The starting design was a nanobody that sat against a CbiX/SirB N-terminal domain-containing protein from a Leptospiraceae bacterium, touching it with all three CDRs and part of its framework. All structures and outcomes here are computed predictions that have not been tested experimentally.

Target sequence: MRSNRGFILLDHGSRRAEANAVVEAVAGEIQNRRPDLSVAWAHLEICPPDLRSVVANMAEDGKREIIVHPFMLAPGKHAARDIPGLVATLESEYPQISFRVTAPIGAHPDLATIVLDRAKV

Starting nanobody: QVQLQESGGGLVQPGGSLRLSCAASGSTFSIDYMGWYRQVPGKERELVATINILGSTYFADSARGRFTISRGNAKNTVYLQMNNLKPEDTAVYYCWSLDSDSDEPPTWGQGTQVTVSS

Here is the predicted structure of the unmutated complex.
């Protein structure tokens, strides 16, 4: 069975491999939980791969739908303007693909659980 | 400062193989990423492959399945093994690196020509 749906975690990007490993690890966990999706990560800037490169790969693989998740805690200008604008450009370049941009994590209720778990309290 | 020196380019027939090498010298202790871009005259440089200090790799679709990327034991050298080469792979191949401790632009090598021609 072939997946037609791409799912991309998109962060700012970093020069440090340890920082970029976070989005890579989360993408891997989502892929393990959802073998029906094609899960990838991308960076807005600094380090490859960028969003355009990952979308190009998914288009070549025959994806018809791509979901972009801004892997960011707070809704800043990237989540509000830059990412939707970049995706709109990609929509025009790949008219055969349906794109959707999700909200970033934001103040999701589960964040308090994660913080308390990290603090071991 | 980091300097990058590529080698291994050349002329090869379609279906052939080449191994590119890139050696980094200078202040190399904080290089987290190395990799390869390529450029055909009149086009922008395009990503081919990257590898980082943790061993994670990424490949452009044009390279996936045909190319492999690896680091030398000292981590200051990166290799690109290119198999089943096609005329479309003809380009100048540039080594590239990112220093995690600097805000300076990425470092680029001088480039090595790969020509795939019958």
């Amino acid at each position: 069975m072939r997946s037609n749906r791409g799912f991309i975690l998109l962060d700012h990007g970093s020069r440090r491999a340890e920082a970029n490993a976070v989005v890579e690890a989360v993408a891997g966990e989502i892929q393990n939980r959802r073998p029906d999706l094609s899960v990838a990560w991308a960076h807005l800037e600094i380090c490859p791969p960028d969003l355009r490169s990952v979308v190009a790969n998914m288009a070549e693989d025959g994806k018809r739908e791509i979901i972009v998740h801004p892997f960011m805690l707070a809704p800043g200008k990237h989540a509000a303007r830059d990412i939707p604008g970049l995706v709109a450009t990609l929509e025009s370049e790949y008219p055969q693909i349906s794109f959707r941009v999700t909200a970033p994590i934001g103040a999701h209720p589960d964040l308090a659980t994660i913080v308390l778990d990290r603090a071991k309290v | 400062q980091v300097q990058l020196q590529e080698s291994g380019g050349g002329l090869v027939q379609p279906g052939g193989s080449l191994r590119l090498s890139c050696a980094a010298s200078g202040s190399t202790f904080s290089i987290d990423y190395m990799g390869w871009y390529r450029q055909v005259p009149g086009k922008e440089r395009e990503l081919v492959a990257t590898i980082n200090i943790l061993g994670s790799t990424y490949f452009a679709d044009s390279a996936r399945g045909r190319f492999t990327i690896s680091r030398g034991n000292a981590k200051n050298t990166v290799y690109l093994q290119m198999n089943n080469l096609k005329p479309e792979d003809t380009a100048v191949y540039y080594c590239w690196s990112l220093d995690s401790d600097s805000d300076e632009p990425p470092t680029w090598g001088q480039g090595t020509q790969v020509t795939v021609s019958s």

Residues are numbered sequentially along each chain, without an antibody numbering scheme. The binder's CDR3 ran along the target loop carrying Arg15 and Arg16, while CDR1 and CDR2 gathered around target Ala17 at the start of a helix. Binder Leu47, Thr50 and Trp96 covered target Pro48, and binder Tyr58, Asp61 and Arg64 reached the helix bearing target Asn57. Each variant was made from, and compared with, the working design, meaning the best one so far.

E104D was predicted to be neutral. Binder Glu104 hydrogen-bonded to target Arg15 through its backbone, and aspartate did the same, so side-chain length apparently mattered little. The starting design was retained.

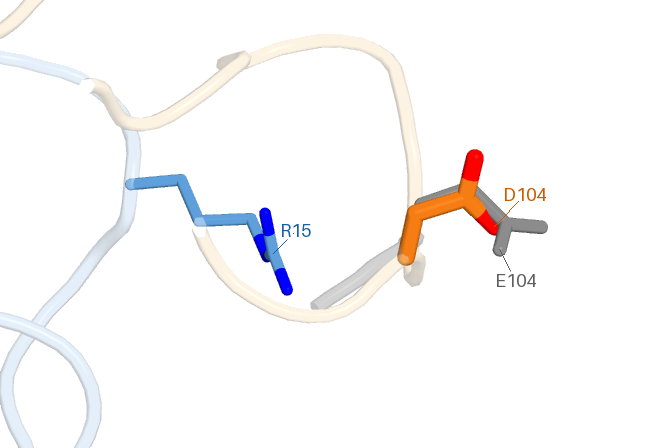
E104D beside target Arg15, with the old side chain gray, the new one orange and target residues blue. In every panel, a dashed line is a polar contact in that particular model; the discussion ignores those that don't recur across predictions.

L98E/S102N gave a large predicted loss, and the nanobody could no longer be placed reliably. Binder Leu98 had nestled against target Arg15, Ile46 and Cys47, and Ser102 had made a backbone hydrogen bond to that arginine. A carboxylate in a largely nonpolar niche is the likelier culprit, although the swaps were not separated.

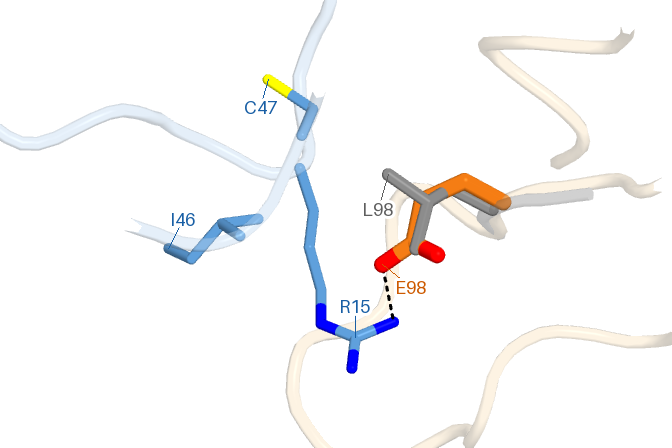
L98E with target Arg15, Ile46 and Cys47.

With L54G/T57P, the modelled interface deteriorated. Glycine gave up binder Leu54's contact with target Ala17, and position 57 had no consistent contact as threonine or proline. Binder Ser56 also lost its hydrogen bond to target Glu24, suggesting that the pair had disturbed the shape of CDR2.

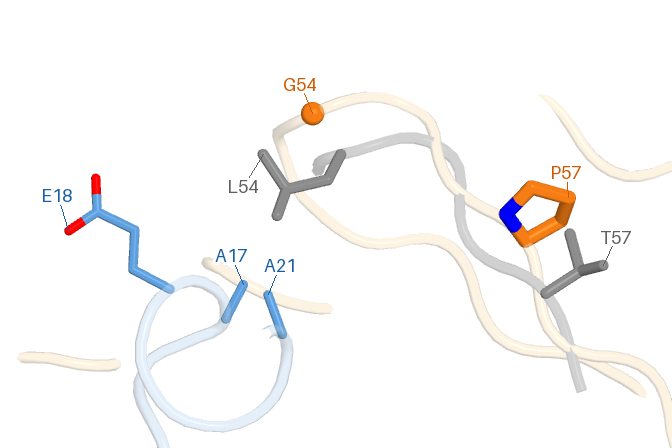
L54G/T57P with target Ala17, Glu18 and Ala21.

The predicted effect of Y33F/S100Y was strongly negative, leaving no trustworthy binding position. Binder Tyr33 had lain against target Ala17 and Cys47 and hydrogen-bonded to Asn20, while binder Ser100 sat against target Arg15 and Arg16. Phenylalanine lacks the hydroxyl for that bond, and a tyrosine at 100 might crowd the arginines; either could have been responsible.

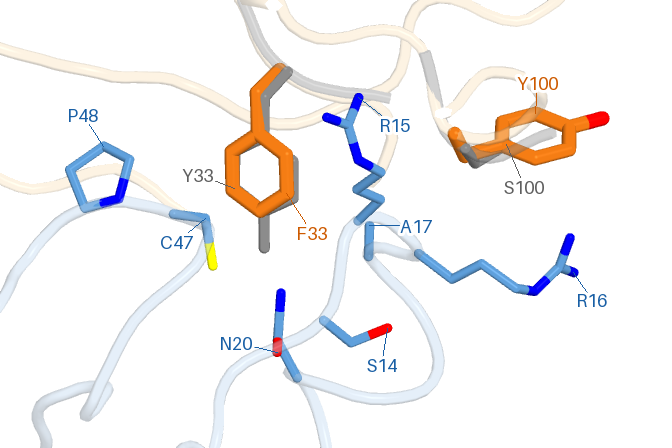
Y33F/S100Y with target Arg15, Arg16, Ala17, Asn20 and Cys47.

D103Q was predicted to be neutral. Both aspartate and glutamine only grazed target Arg15, so the binder's charge here seemed to contribute little in this design.

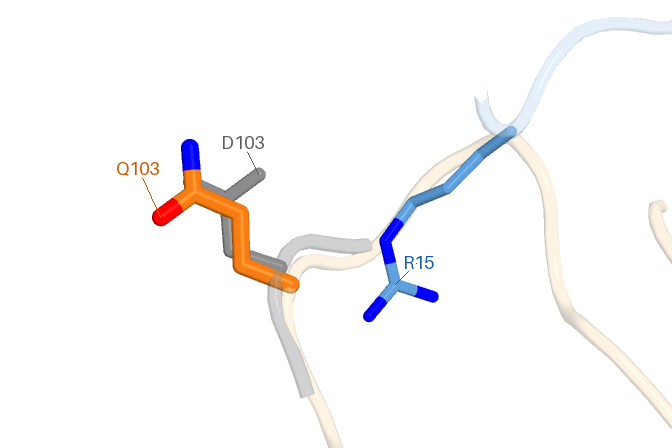
D103Q beside target Arg15.

L54M produced a predicted loss. Methionine kept the leucine's contact with target Ala17 and reached Glu18 as well, so the contacts do not explain the result. Leucine's particular shape may simply fit this helix surface better.

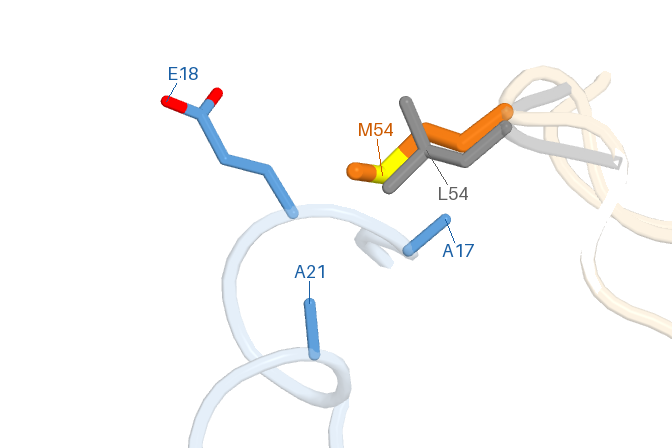
L54M with target Ala17, Glu18 and Ala21.

D32Y/S56P was predicted to be severely deleterious, with no dependable pose. Binder Asp32 had hydrogen-bonded to the backbone of target Ala17, a natural role for a carboxylate near a helix's amino end, and binder Ser56 had bonded to target Glu24. Tyrosine would be a bulky, uncharged substitute for the first, and proline has no donor to replace the second.

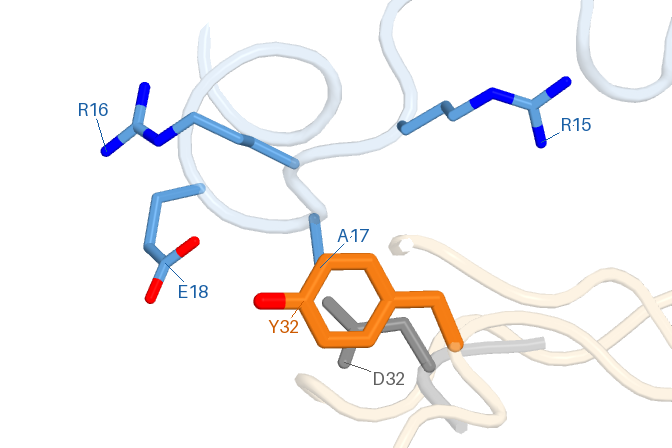
D32Y with target Arg15, Arg16, Ala17 and Glu18.

S56N/Y58N also brought a large predicted loss and an uncertain placement. Besides changing the partner of target Glu24, it removed binder Tyr58, which had rested on target Pro49 and hydrogen-bonded to Asn57. Asparagine can form hydrogen bonds but offers little of a ring's flat surface, which may have mattered.

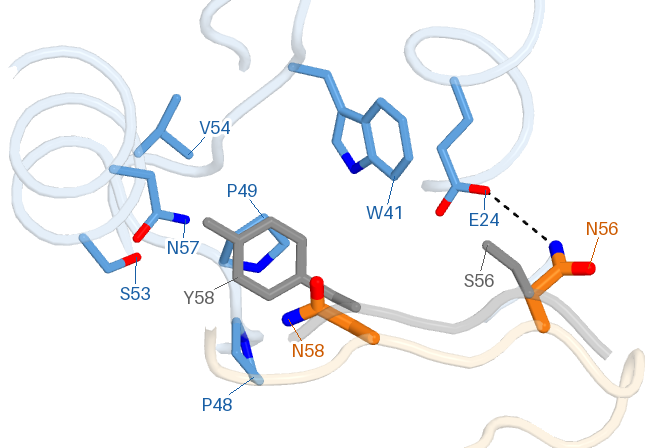
S56N/Y58N with target Glu24, Trp41, Pro49, Ser53, Val54 and Asn57.

Under L54G/G55D, the modelled interface deteriorated so far that no convincing pose remained. Binder Leu54's contact with target Ala17 was again at stake, whereas Gly55 had made no lasting contact. An aspartate there might strain the CDR2 turn or repel nearby target glutamates.

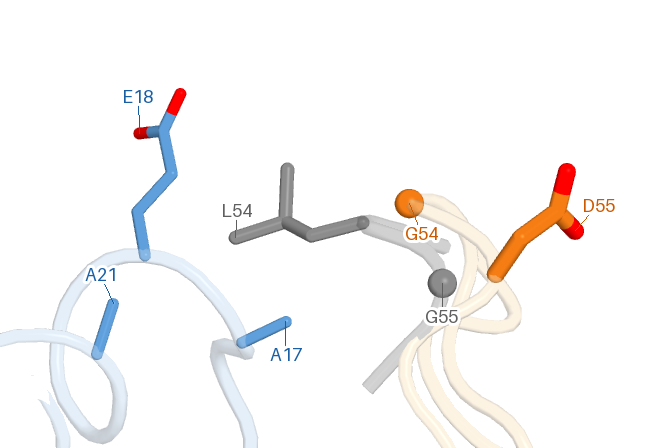
L54G/G55D with target Ala17, Glu18 and Ala21.

S102R/P105G gave a predicted gain and became the working design. Binder Arg102 kept the serine's backbone hydrogen bond to target Arg15, and Gly105 lost the proline's glancing contact with it. Neither made a new contact that would explain the gain, though a more flexible CDR3 may have settled more comfortably.

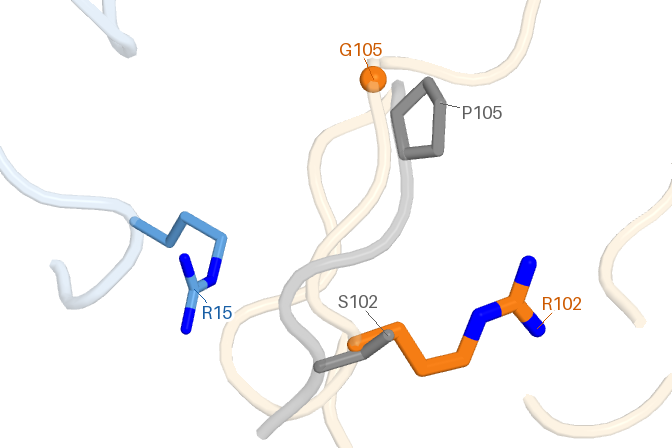
S102R/P105G beside target Arg15.

Y58F was predicted to be beneficial and was carried forward too. In the working design, the binder's tyrosine touched target Trp41 and Pro49 and hydrogen-bonded to Asn57; phenylalanine lay against Pro49, Ser53 and Val54 instead. Binder Phe59 now made a backbone hydrogen bond to target Asn57, and binder Thr50 regained contact with target Pro48. The Asp61 residues of the two chains were also no longer close. Dropping the hydroxyl seems to have let the ring settle onto a mostly nonpolar patch.

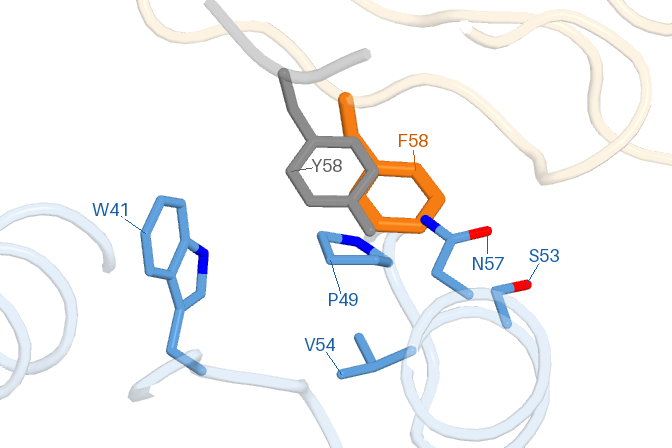
Y58F with target Trp41, Pro49, Ser53, Val54 and Asn57.

T50L/D103Y had a strongly negative predicted effect, and the pose became unreliable. Binder Thr50 had sat against target Pro48, where leucine may be too large. Binder Asp103 had by now formed a salt bridge with target Arg15, which tyrosine cannot make, so both swaps remained suspects.

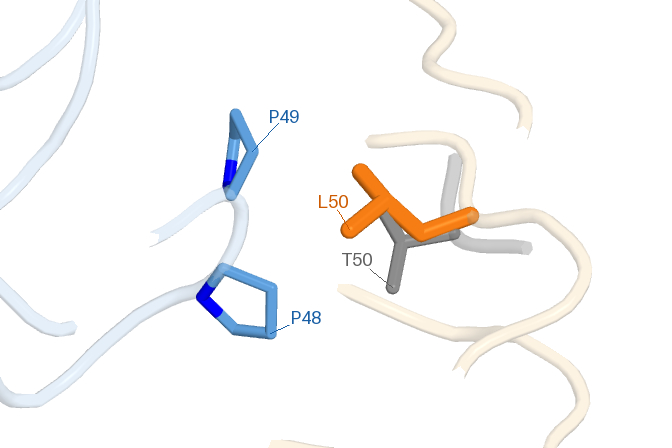
T50L with target Pro48 and Pro49.

With F29S/N52S, the modelled interface improved, and the pair joined the working design. Binder position 29 had no consistent target contact before or after, and Ser52 merely brushed target Ala17, where asparagine had pressed against it. The contacts leave the gain unexplained; relief of crowding or a shift in loop shape is possible.

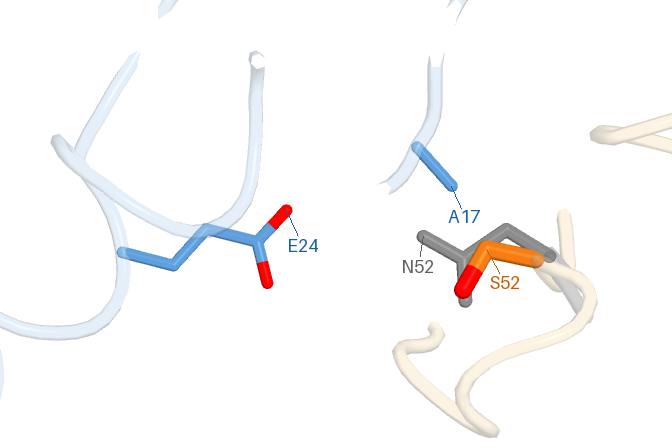
N52S with target Ala17 and Glu24.

Y33N/L54I was predicted to be deleterious. Binder Asn33 still met target Cys47 but lost the tyrosine's contact with Ala17 and its hydrogen bond to Asn20. Binder Ile54 kept target Ala17 but not Glu18, which leucine now reached. Both swaps thus reduced coverage of the same helix.

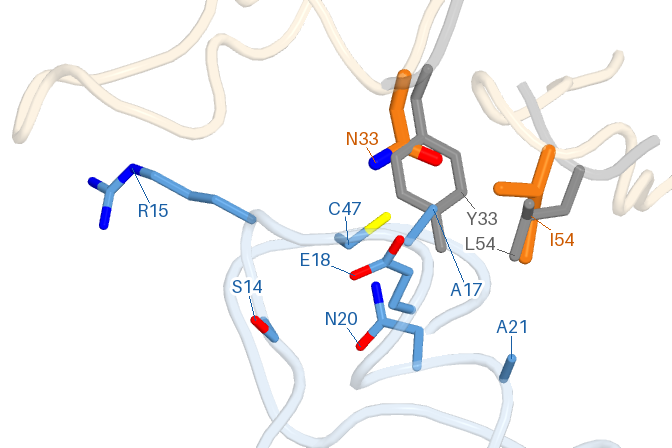
Y33N/L54I with target Ala17, Glu18, Asn20 and Cys47.

D32E/R102W resulted in a predicted loss. Binder Glu32 preserved the hydrogen bond to the backbone of target Ala17, but lay against Arg15 and Arg16 where aspartate had lain against Arg16 and Ala17. Binder position 102 only skimmed target Arg15 as either arginine or tryptophan. The longer acid may have fitted less well, but its effect was not isolated.

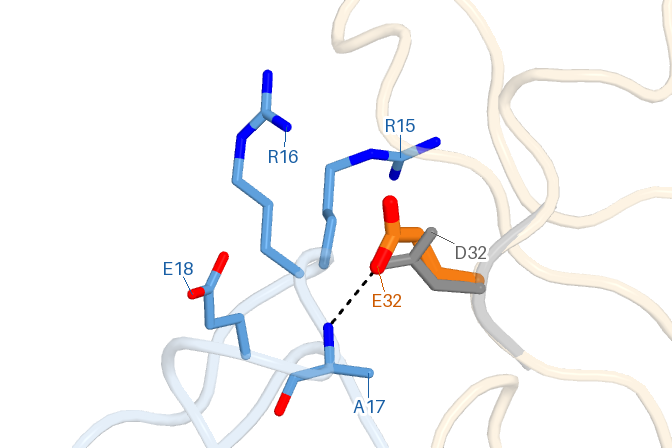
D32E with target Arg15, Arg16, Ala17 and Glu18.

The predicted effect of Y33S was negative. Serine scarcely reached target Cys47 and lost both Ala17 and Asn20, while binder Asp32 came close to the like-charged target Glu18. As a lone swap, it suggested that a hydroxyl is not enough without the ring that carries it out to the target.

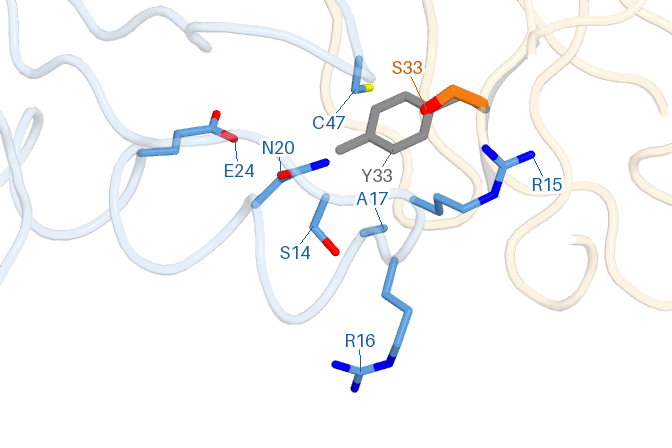
Y33S with target Ala17, Asn20 and Cys47.

Y33W/F58N gave a large predicted loss, with no settled binding position. Tryptophan is aromatic but wider than binder Tyr33, and would present its donor differently to target Asn20. Asparagine removed the binder's ring from target Pro49, Ser53 and Val54. Both variants containing Asn58 fared very poorly, though each carried another swap.

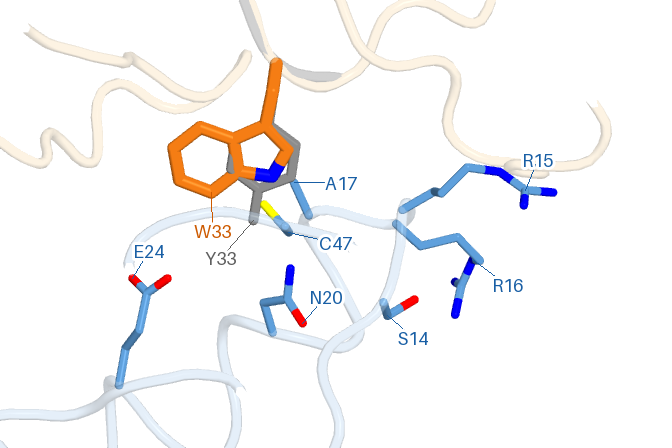
Y33W, laid onto the earlier design's pose, with target Ala17, Asn20 and Cys47.

Y33A was predicted to be strongly deleterious. Like serine, alanine kept only a faint contact with target Cys47 and lost Ala17 and Asn20, again pointing to the tyrosine's reach. The contacts do not clearly show why alanine fared worse than serine.

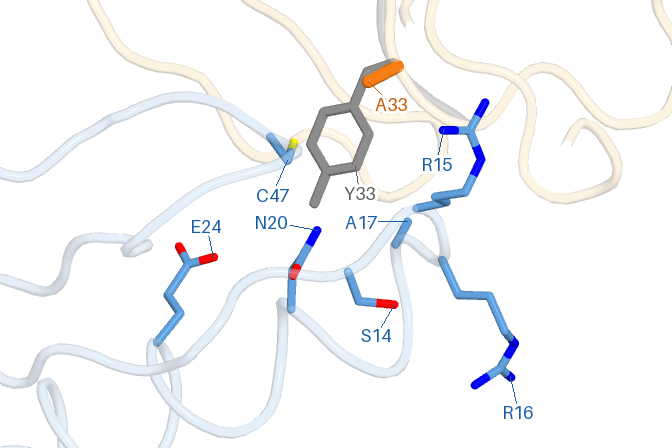
Y33A with target Ala17, Asn20 and Cys47.

With L54I/R102S, the modelled interface deteriorated. Binder Ile54 again touched target Ala17 but missed Glu18, while Ser102 restored a backbone hydrogen bond to target Arg15, which Arg102 by then only grazed. That bond did not rescue the variant, and the cost could have come from either swap.

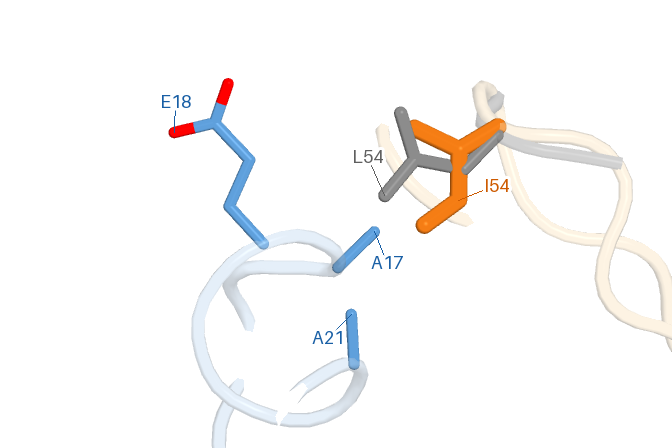
L54I with target Ala17, Glu18 and Ala21.

The best design overall therefore carried F29S/N52S/Y58F/S102R/P105G. It represented a large predicted gain over the start, and its interface was modelled with confidence.

Final nanobody: QVQLQESGGGLVQPGGSLRLSCAASGSTSSIDYMGWYRQVPGKERELVATISILGSTFFADSARGRFTISRGNAKNTVYLQMNNLKPEDTAVYYCWSLDSDRDEGPTWGQGTQVTVSS

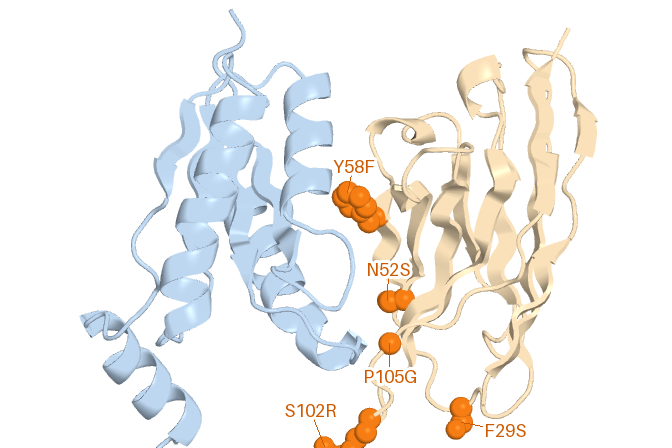
The final complex, with the target pale blue, the binder pale orange and side chains that differ from the start as orange spheres.

The predictions favor a binder that holds both the target's Arg15–Asn20 stretch and its Ile46–Pro49 loop. The clearest preferences, supported by single swaps, were for binder Tyr33, spanning target Ala17 and Cys47 and bonding to Asn20; for leucine at binder position 54, against target Ala17 and Glu18; and for phenylalanine at binder position 58, over target Pro49, Ser53 and Val54.

Paired swaps more tentatively favor a short acid at binder position 32 for the backbone of target Ala17, a small donor at 56 for target Glu24, and a hydrophobic leucine at 98 beside target Ile46 and Cys47. They also point to compact residues at binder positions 50 and 100. Binder Leu47 and Trp96 on target Pro48, Asp99's backbone bond to target Arg15, and Arg64's salt bridge with target Asp61 were present at both start and finish but went untested.

Modest changes at binder positions 103 and 104 were tolerated in the starting design, and the retained swaps at 29, 52, 102 and 105 were supported only as pairs. Above all, the predictions argue against shrinking binder Tyr33 or replacing Leu54. Less directly, they discourage charge at 98, a small polar residue at 58, and new prolines or glycines in CDR2.